# Mutating a minibinder against a fumarylacetoacetase-like protein

A loop phenylalanine, with a proline close by on either side, marks this binding site on the target, a fumarylacetoacetase-like C-terminal domain-containing protein. Beside it, a helix offers more nonpolar surface, a lysine and a glutamate.

Target sequence: MLLPSKIICAGLNYKDHAKEMGLTIPDEPVLFMKSPTALIGDGDKIIYPSATKELHYEAELAIVILENGKLGYTCANDVTARDLQRKDGQWTRAKSFNTFCPVGPKVVTDIDPNNLDIKLLLNGEIKQHSNTRQMIFNPAFLVKFILEIMPLFPGDIILTGTPPGIGPMQRGDTVEVVIEGIGTLKNTVA

Starting minibinder, 66 residues: GRITEDETRRIVERAAGSDPEYARLLRFNANLLWRIEMEVDGYVTRSELLRLIRRMRRYWRAYRRR

Predicted complex (target, then binder):
Amino acid sequence: MLLPSKIICAGLNYKDHAKEMGLTIPDEPVLFMKSPTALIGDGDKIIYPSATKELHYEAELAIVILENGKLGYTCANDVTARDLQRKDGQWTRAKSFNTFCPVGPKVVTDIDPNNLDIKLLLNGEIKQHSNTRQMIFNPAFLVKFILEIMPLFPGDIILTGTPPGIGPMQRGDTVEVVIEGIGTLKNTVA
Amino acid sequence: GRITEDETRRIVERAAGSDPEYARLLRFNANLLWRIEMEVDGYVTRSELLRLIRRMRRYWRAYRRR
């Protein structure tokens, strides 16, 4: 089993999401990290930590760094303890509990990531729905930006940002991230 | 300035040296840089490649000491 050395995430990378939040579009990518220990797969459970009262979903297209410098793409859920995010003023704790990075169901290589329908369903109800064309900084640009900072290794994951409609999950919920050409990442909250 | 794919490969091979693990890692990151810059800008510059090589060298030197 190949574990990533790092999970690098872009914040505020959808134009429509920036408008929803009333925030200025940034001049360059805003980056943060999730601990690799947050990683889980399709069908695994998201564990609701006792430390948070506001567990949120965030549907994202993920870039997977593959052998020979190739890029793959998959679905991800940037699970967030929203109250802790606000309290801490930086995002390490809020983004990094075990199970806070579902990824899957498969890695796709022969797809153009720049125009894909992306949505999230909570208990069968659409809560997020947008298109990757809304990204302020597209997938290739994010990789270029990151390469100026740090080396990348096979298995490393880059989460590319989330569209509008972030919100809470409760224990017992089923959450699905669906990306055109990739499939459905499905997890239950416990 | 801009460099060709052949120039990029020659620079990378000179920098890779004889350590097979480092050479693999350097070639991996250089190939990724090439593919990304071809998509984003349509070219790679010598300075971009040299900066990548310096970062990789610094990482490897620190890693090897452990």

All structures and outcomes here are predictions, with no measured affinities behind them. The binder meets the target through its second and third helices. Each variant mutates the binder and is compared with the baseline, the best design up to that point.

## L to F at position 25

The modelled interface after L to F at position 25 is plausibly about as stable as before. On helix 2, L25 rests against target F153, and the larger F25 also reaches P151. Other contacts come and go, perhaps cancelling any benefit. The baseline keeps L25.

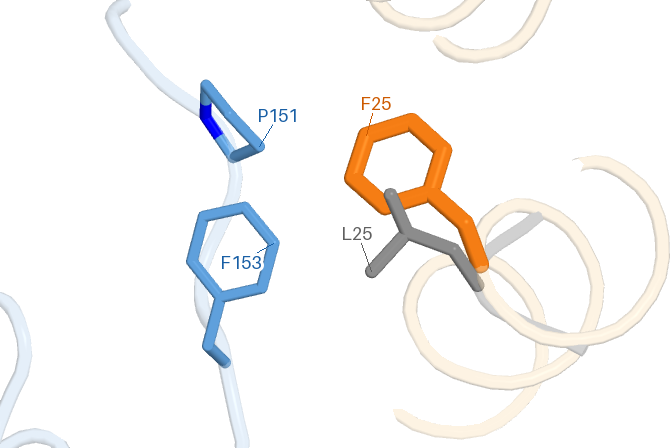
L to F at position 25 beside target P151 and F153, with the old side chain gray, the new one orange and target residues blue. The close-ups each come from a single predicted structure, whose polar contacts are dashed; the text follows the consensus of the predictions, so the two can differ.

## F to Y at position 28

Here F to Y at position 28 is examined, and it diminishes predicted binding. F28, on helix 2, nestles between target residues I65 to G69 and L152 to P154. With tyrosine, the binder cannot be placed reliably, possibly because a polar hydroxyl is hard to accommodate there. F28 stays.

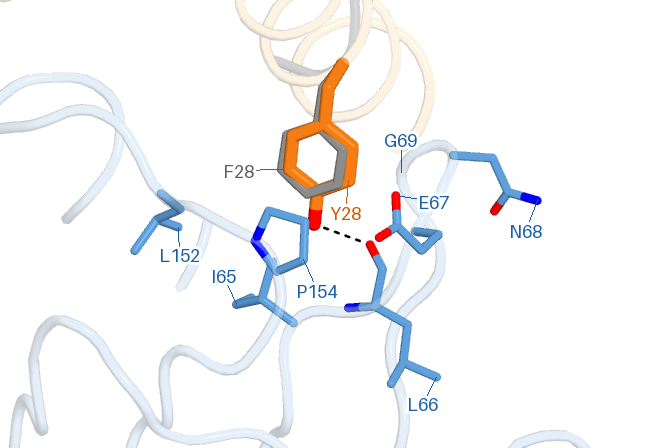
F to Y at position 28, with target I65 to G69, L152 and P154.

## Y to L at position 63

Computed affinity after Y to L at position 63 stands roughly level with the baseline's. Neither side chain at this loop position keeps a steady contact with the target, which probably explains the indifference. The mutation is not kept.

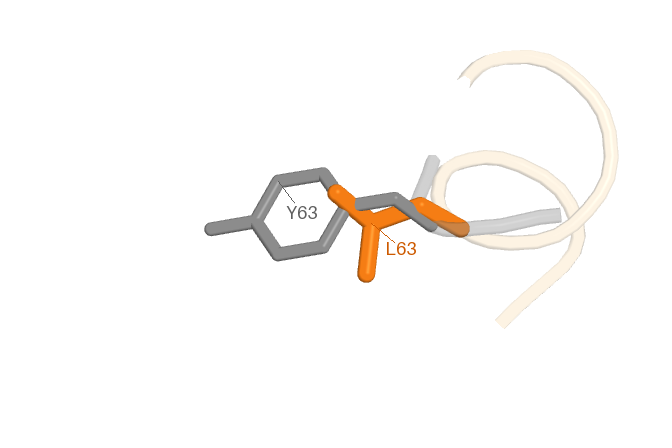
Y to L at position 63, with no target residue near enough to draw.

## E to L at position 37

As for E to L at position 37, the binder is predicted to end up binding better. E37, on helix 2, lies against target K144 and forms a salt bridge with it. Leucine keeps the packing without the bridge, while binder I36 loses touch with target A140. Lysine has a long hydrocarbon stem, and covering it may be worth more than pairing its charge. L37 joins the baseline.

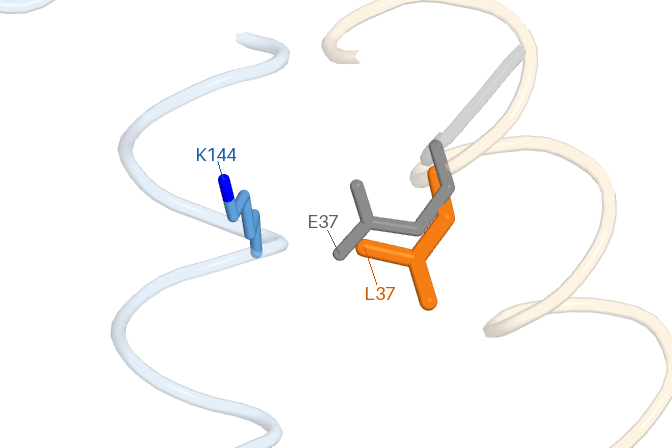
E to L at position 37, next to target K144.

## F to R at position 28

Predicted binding after F to R at position 28 is weaker. Arginine forms a salt bridge with target E67 and still touches P154, but gives up the ring's packing against I65, L66, G69 and F153. The charge pair and some added contacts along helix 2 apparently cannot replace that nonpolar fit, so F28 remains.

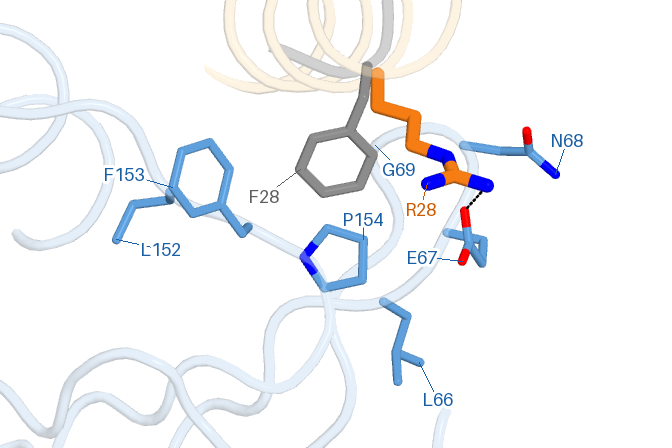
F to R at position 28, among target L66 to G69 and L152 to P154.

## R to I at position 51

The modelled interface after R to I at position 51 is plausibly less stable. R51, on helix 3, forms a salt bridge with target E148, whereas the shorter, uncharged isoleucine finds no lasting partner. Binder N29 also slips off target P151, and binder V40 off target F141. The missing bridge is a likely cause, and R51 is retained.

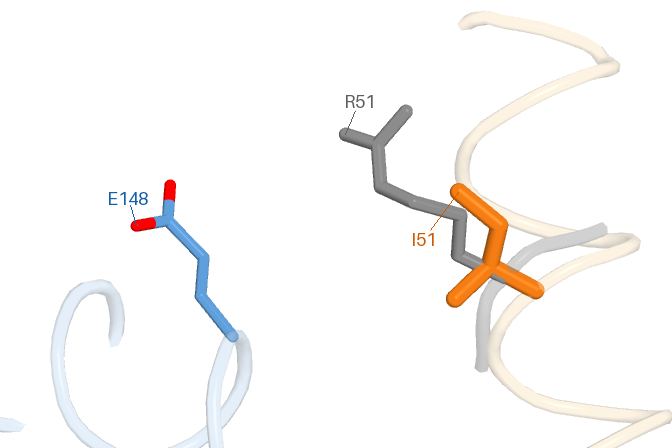
R to I at position 51, near target E148.

## Y to D at position 59

The next variant carries Y to D at position 59, which greatly diminishes predicted binding. Y59, on helix 3, leans on target F153, and with aspartate no dependable arrangement of the complex emerges. A small, charged carboxylate is presumably a poor substitute for a ring against this aromatic surface. The baseline is unchanged.

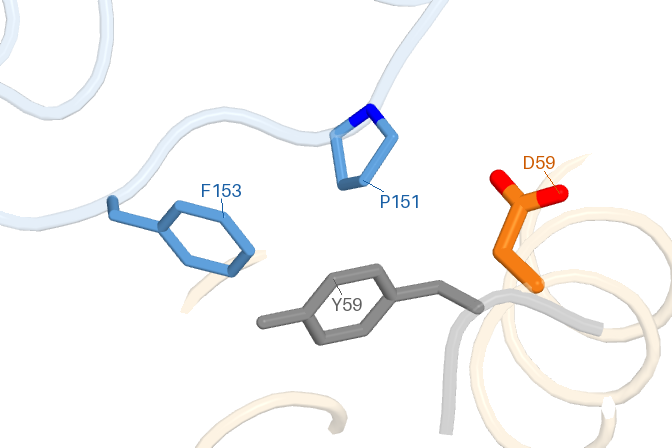
Y to D at position 59, with target P151 and F153.

## E to W at position 39

Expected affinity after E to W at position 39 stands far below the baseline's. E39, on helix 2, sits against target A140. The tryptophan variant has no trustworthy placement, so its contacts cannot be read; the bulky ring may simply not fit. E39 is kept.

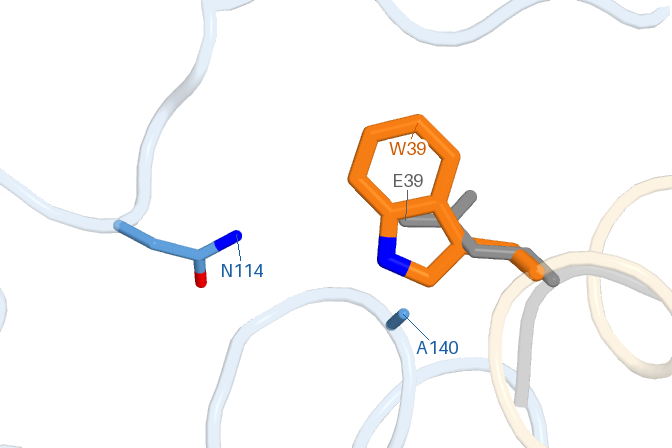
E to W at position 39, with target N114 and A140.

## I to A at position 36

With I to A at position 36, the binder ends up binding better in the prediction. Alanine touches target V143 and K144 from helix 2, as isoleucine does. Elsewhere, binder E39 gains a hydrogen bond to target N114, while binder L32 leaves target L147 and binder D41 loses its salt bridge to target K144. A smaller side chain may let the helix settle more comfortably, though the contacts alone do not show this. A36 is carried forward with L37.

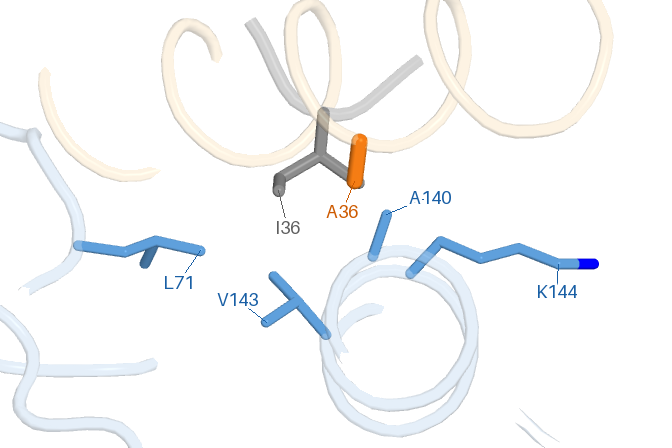
I to A at position 36, facing target L71, A140, V143 and K144.

## R to A at position 51

Computed binding after R to A at position 51 is weaker. Alanine makes no steady contact, and target E148 loses its salt bridges to both binder R51 and binder R55. Since isoleucine also does poorly here, arginine's charge and reach seem to be what counts. R51 stays.

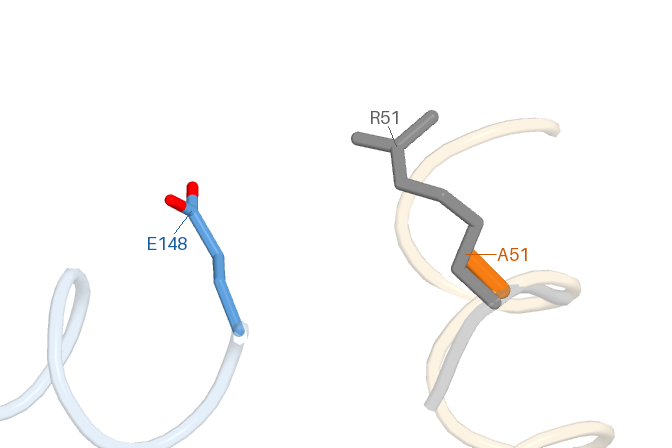
R to A at position 51, near target E148.

## L to F at position 25 and A to G at position 62

After L to F at position 25 together with A to G at position 62, the modelled interface is plausibly more stable. F25 again adds target P151 to the contact with F153, while position 62, on helix 3, has no steady target contact before or after. Binder L52 now reaches target L147, and binder F28 lets go of target L66.

Neither mutation can take the credit: F25 alone makes little difference on an earlier baseline, and G62 is not tested separately. Both enter the baseline.

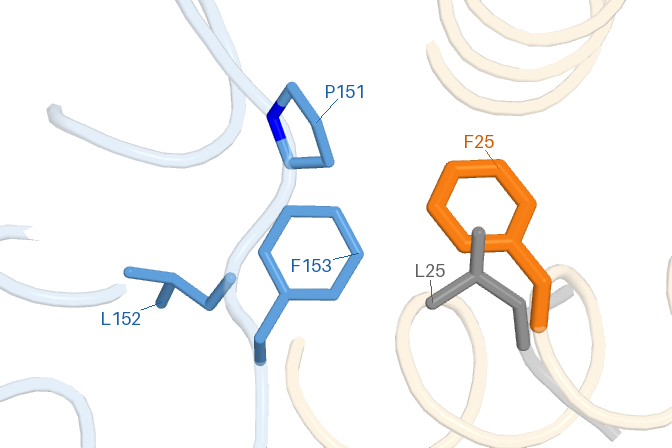
L to F at position 25, with target P151, L152 and F153.

## F to L at position 28 and A to G at position 36

Here F to L at position 28 is paired with A to G at position 36, and predicted binding is sharply diminished. L28 keeps target I65 and P154 and picks up E67, but loses G69 and F153. G36 only grazes target A140, where alanine meets V143 and K144. Reduced packing at either position could be responsible, as could glycine's tendency to loosen a helix. Neither mutation is adopted.

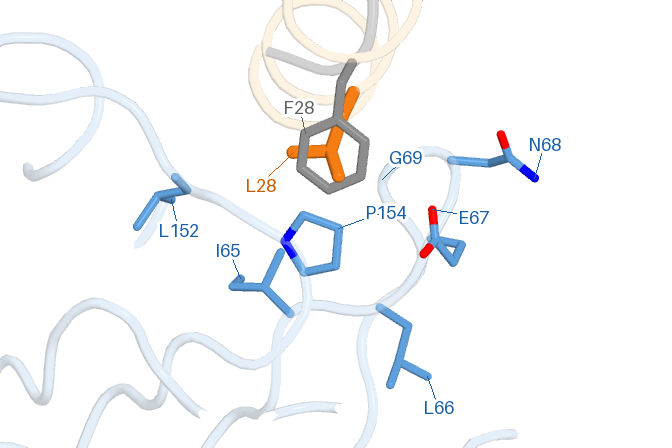
F to L at position 28, with target I65 to G69, L152 and P154.

## N to W at position 29

Predicted affinity after N to W at position 29 falls far below that of the baseline. N29, on helix 2, touches target P151 and hydrogen-bonds to the backbone of L152. Tryptophan leaves the binder's position uncertain, probably because it is too large to reproduce this close polar fit. N29 remains.

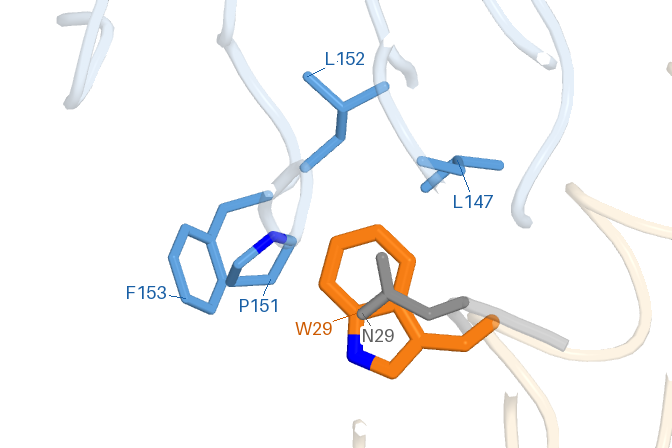
N to W at position 29, with target L147, P151, L152 and F153.

## F to Y at position 28 and N to S at position 29

As for F to Y at position 28 with N to S at position 29, the binder is expected to bind much worse. Y28 keeps most of phenylalanine's partners, adds target E67 and N68 and hydrogen-bonds to the backbone of L66, but loses I65. The short S29 holds neither target P151 nor the L152 backbone. Tyrosine alone is unfavorable on an earlier baseline, so both mutations may contribute. The baseline stands.

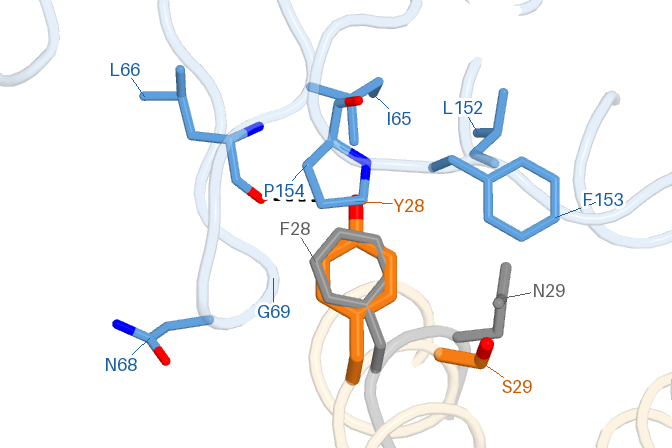
F to Y at position 28 and N to S at position 29, with target I65, L66, N68, G69 and L152 to P154.

## A to L at position 36

Predicted binding after A to L at position 36 is much weaker. Alanine fits against target V143 and K144, but leucine yields no convincing complex. Given that alanine also outperforms isoleucine, space here seems limited, and leucine's shape may be especially awkward. A36 is kept.

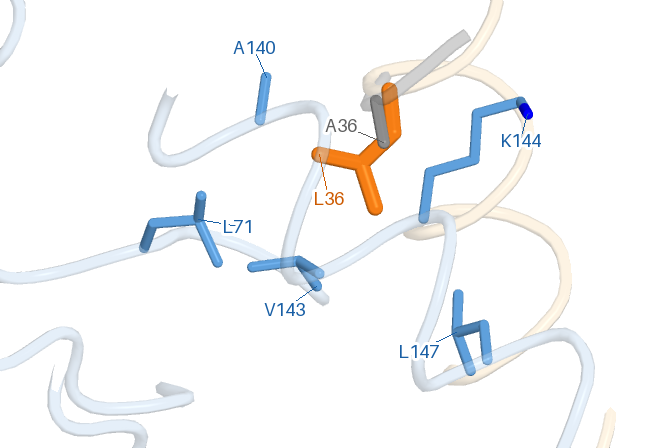
A to L at position 36, facing target L71, A140, V143, K144 and L147.

## The resulting design

The best design overall combines L to F at position 25, I to A at position 36, E to L at position 37 and A to G at position 62. It is predicted to bind far better than the starting design, and its interface is modelled with confidence.

Final sequence: GRITEDETRRIVERAAGSDPEYARFLRFNANLLWRALMEVDGYVTRSELLRLIRRMRRYWRGYRRR

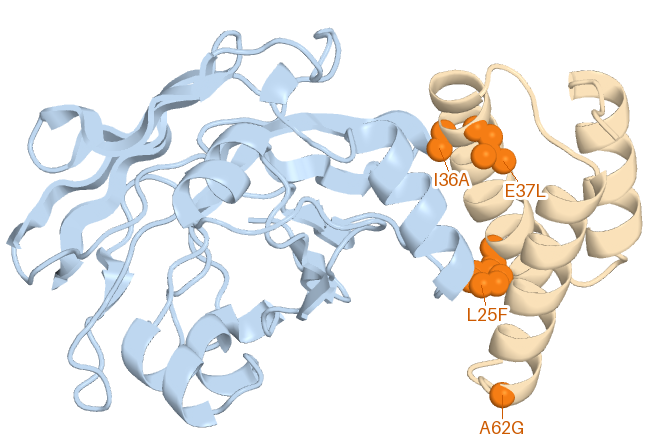
The final complex, with the target pale blue, the binder pale orange and side chains that differ from the start as orange spheres.

## What this target wants from a binder

Around the target loop from P151 to P154, the predictions favor aromatic packing and a well-placed polar group: phenylalanine at binder position 28, tyrosine at 59, and asparagine at 29 to bond with the target backbone. Position 25 accepts leucine or phenylalanine.

Along the target helix, they favor a small alanine at binder position 36, a nonpolar leucine at 37 against target K144, and arginine at 51, which joins binder R55 in pairing with target E148. Binder L32, L33, V40, L52 and M56 supply further packing, though no variant tests them.

The predictions argue against tyrosine or arginine at 28, tryptophan at 29 or 39, leucine at 36, nonpolar replacements at 51, aspartate at 59, and shrinking 28 and 36 together. They also suggest judging each salt bridge by its setting: the one from binder position 51 appears worth keeping, the one from 37 is dispensable, and one from 28 does not make up for the lost ring.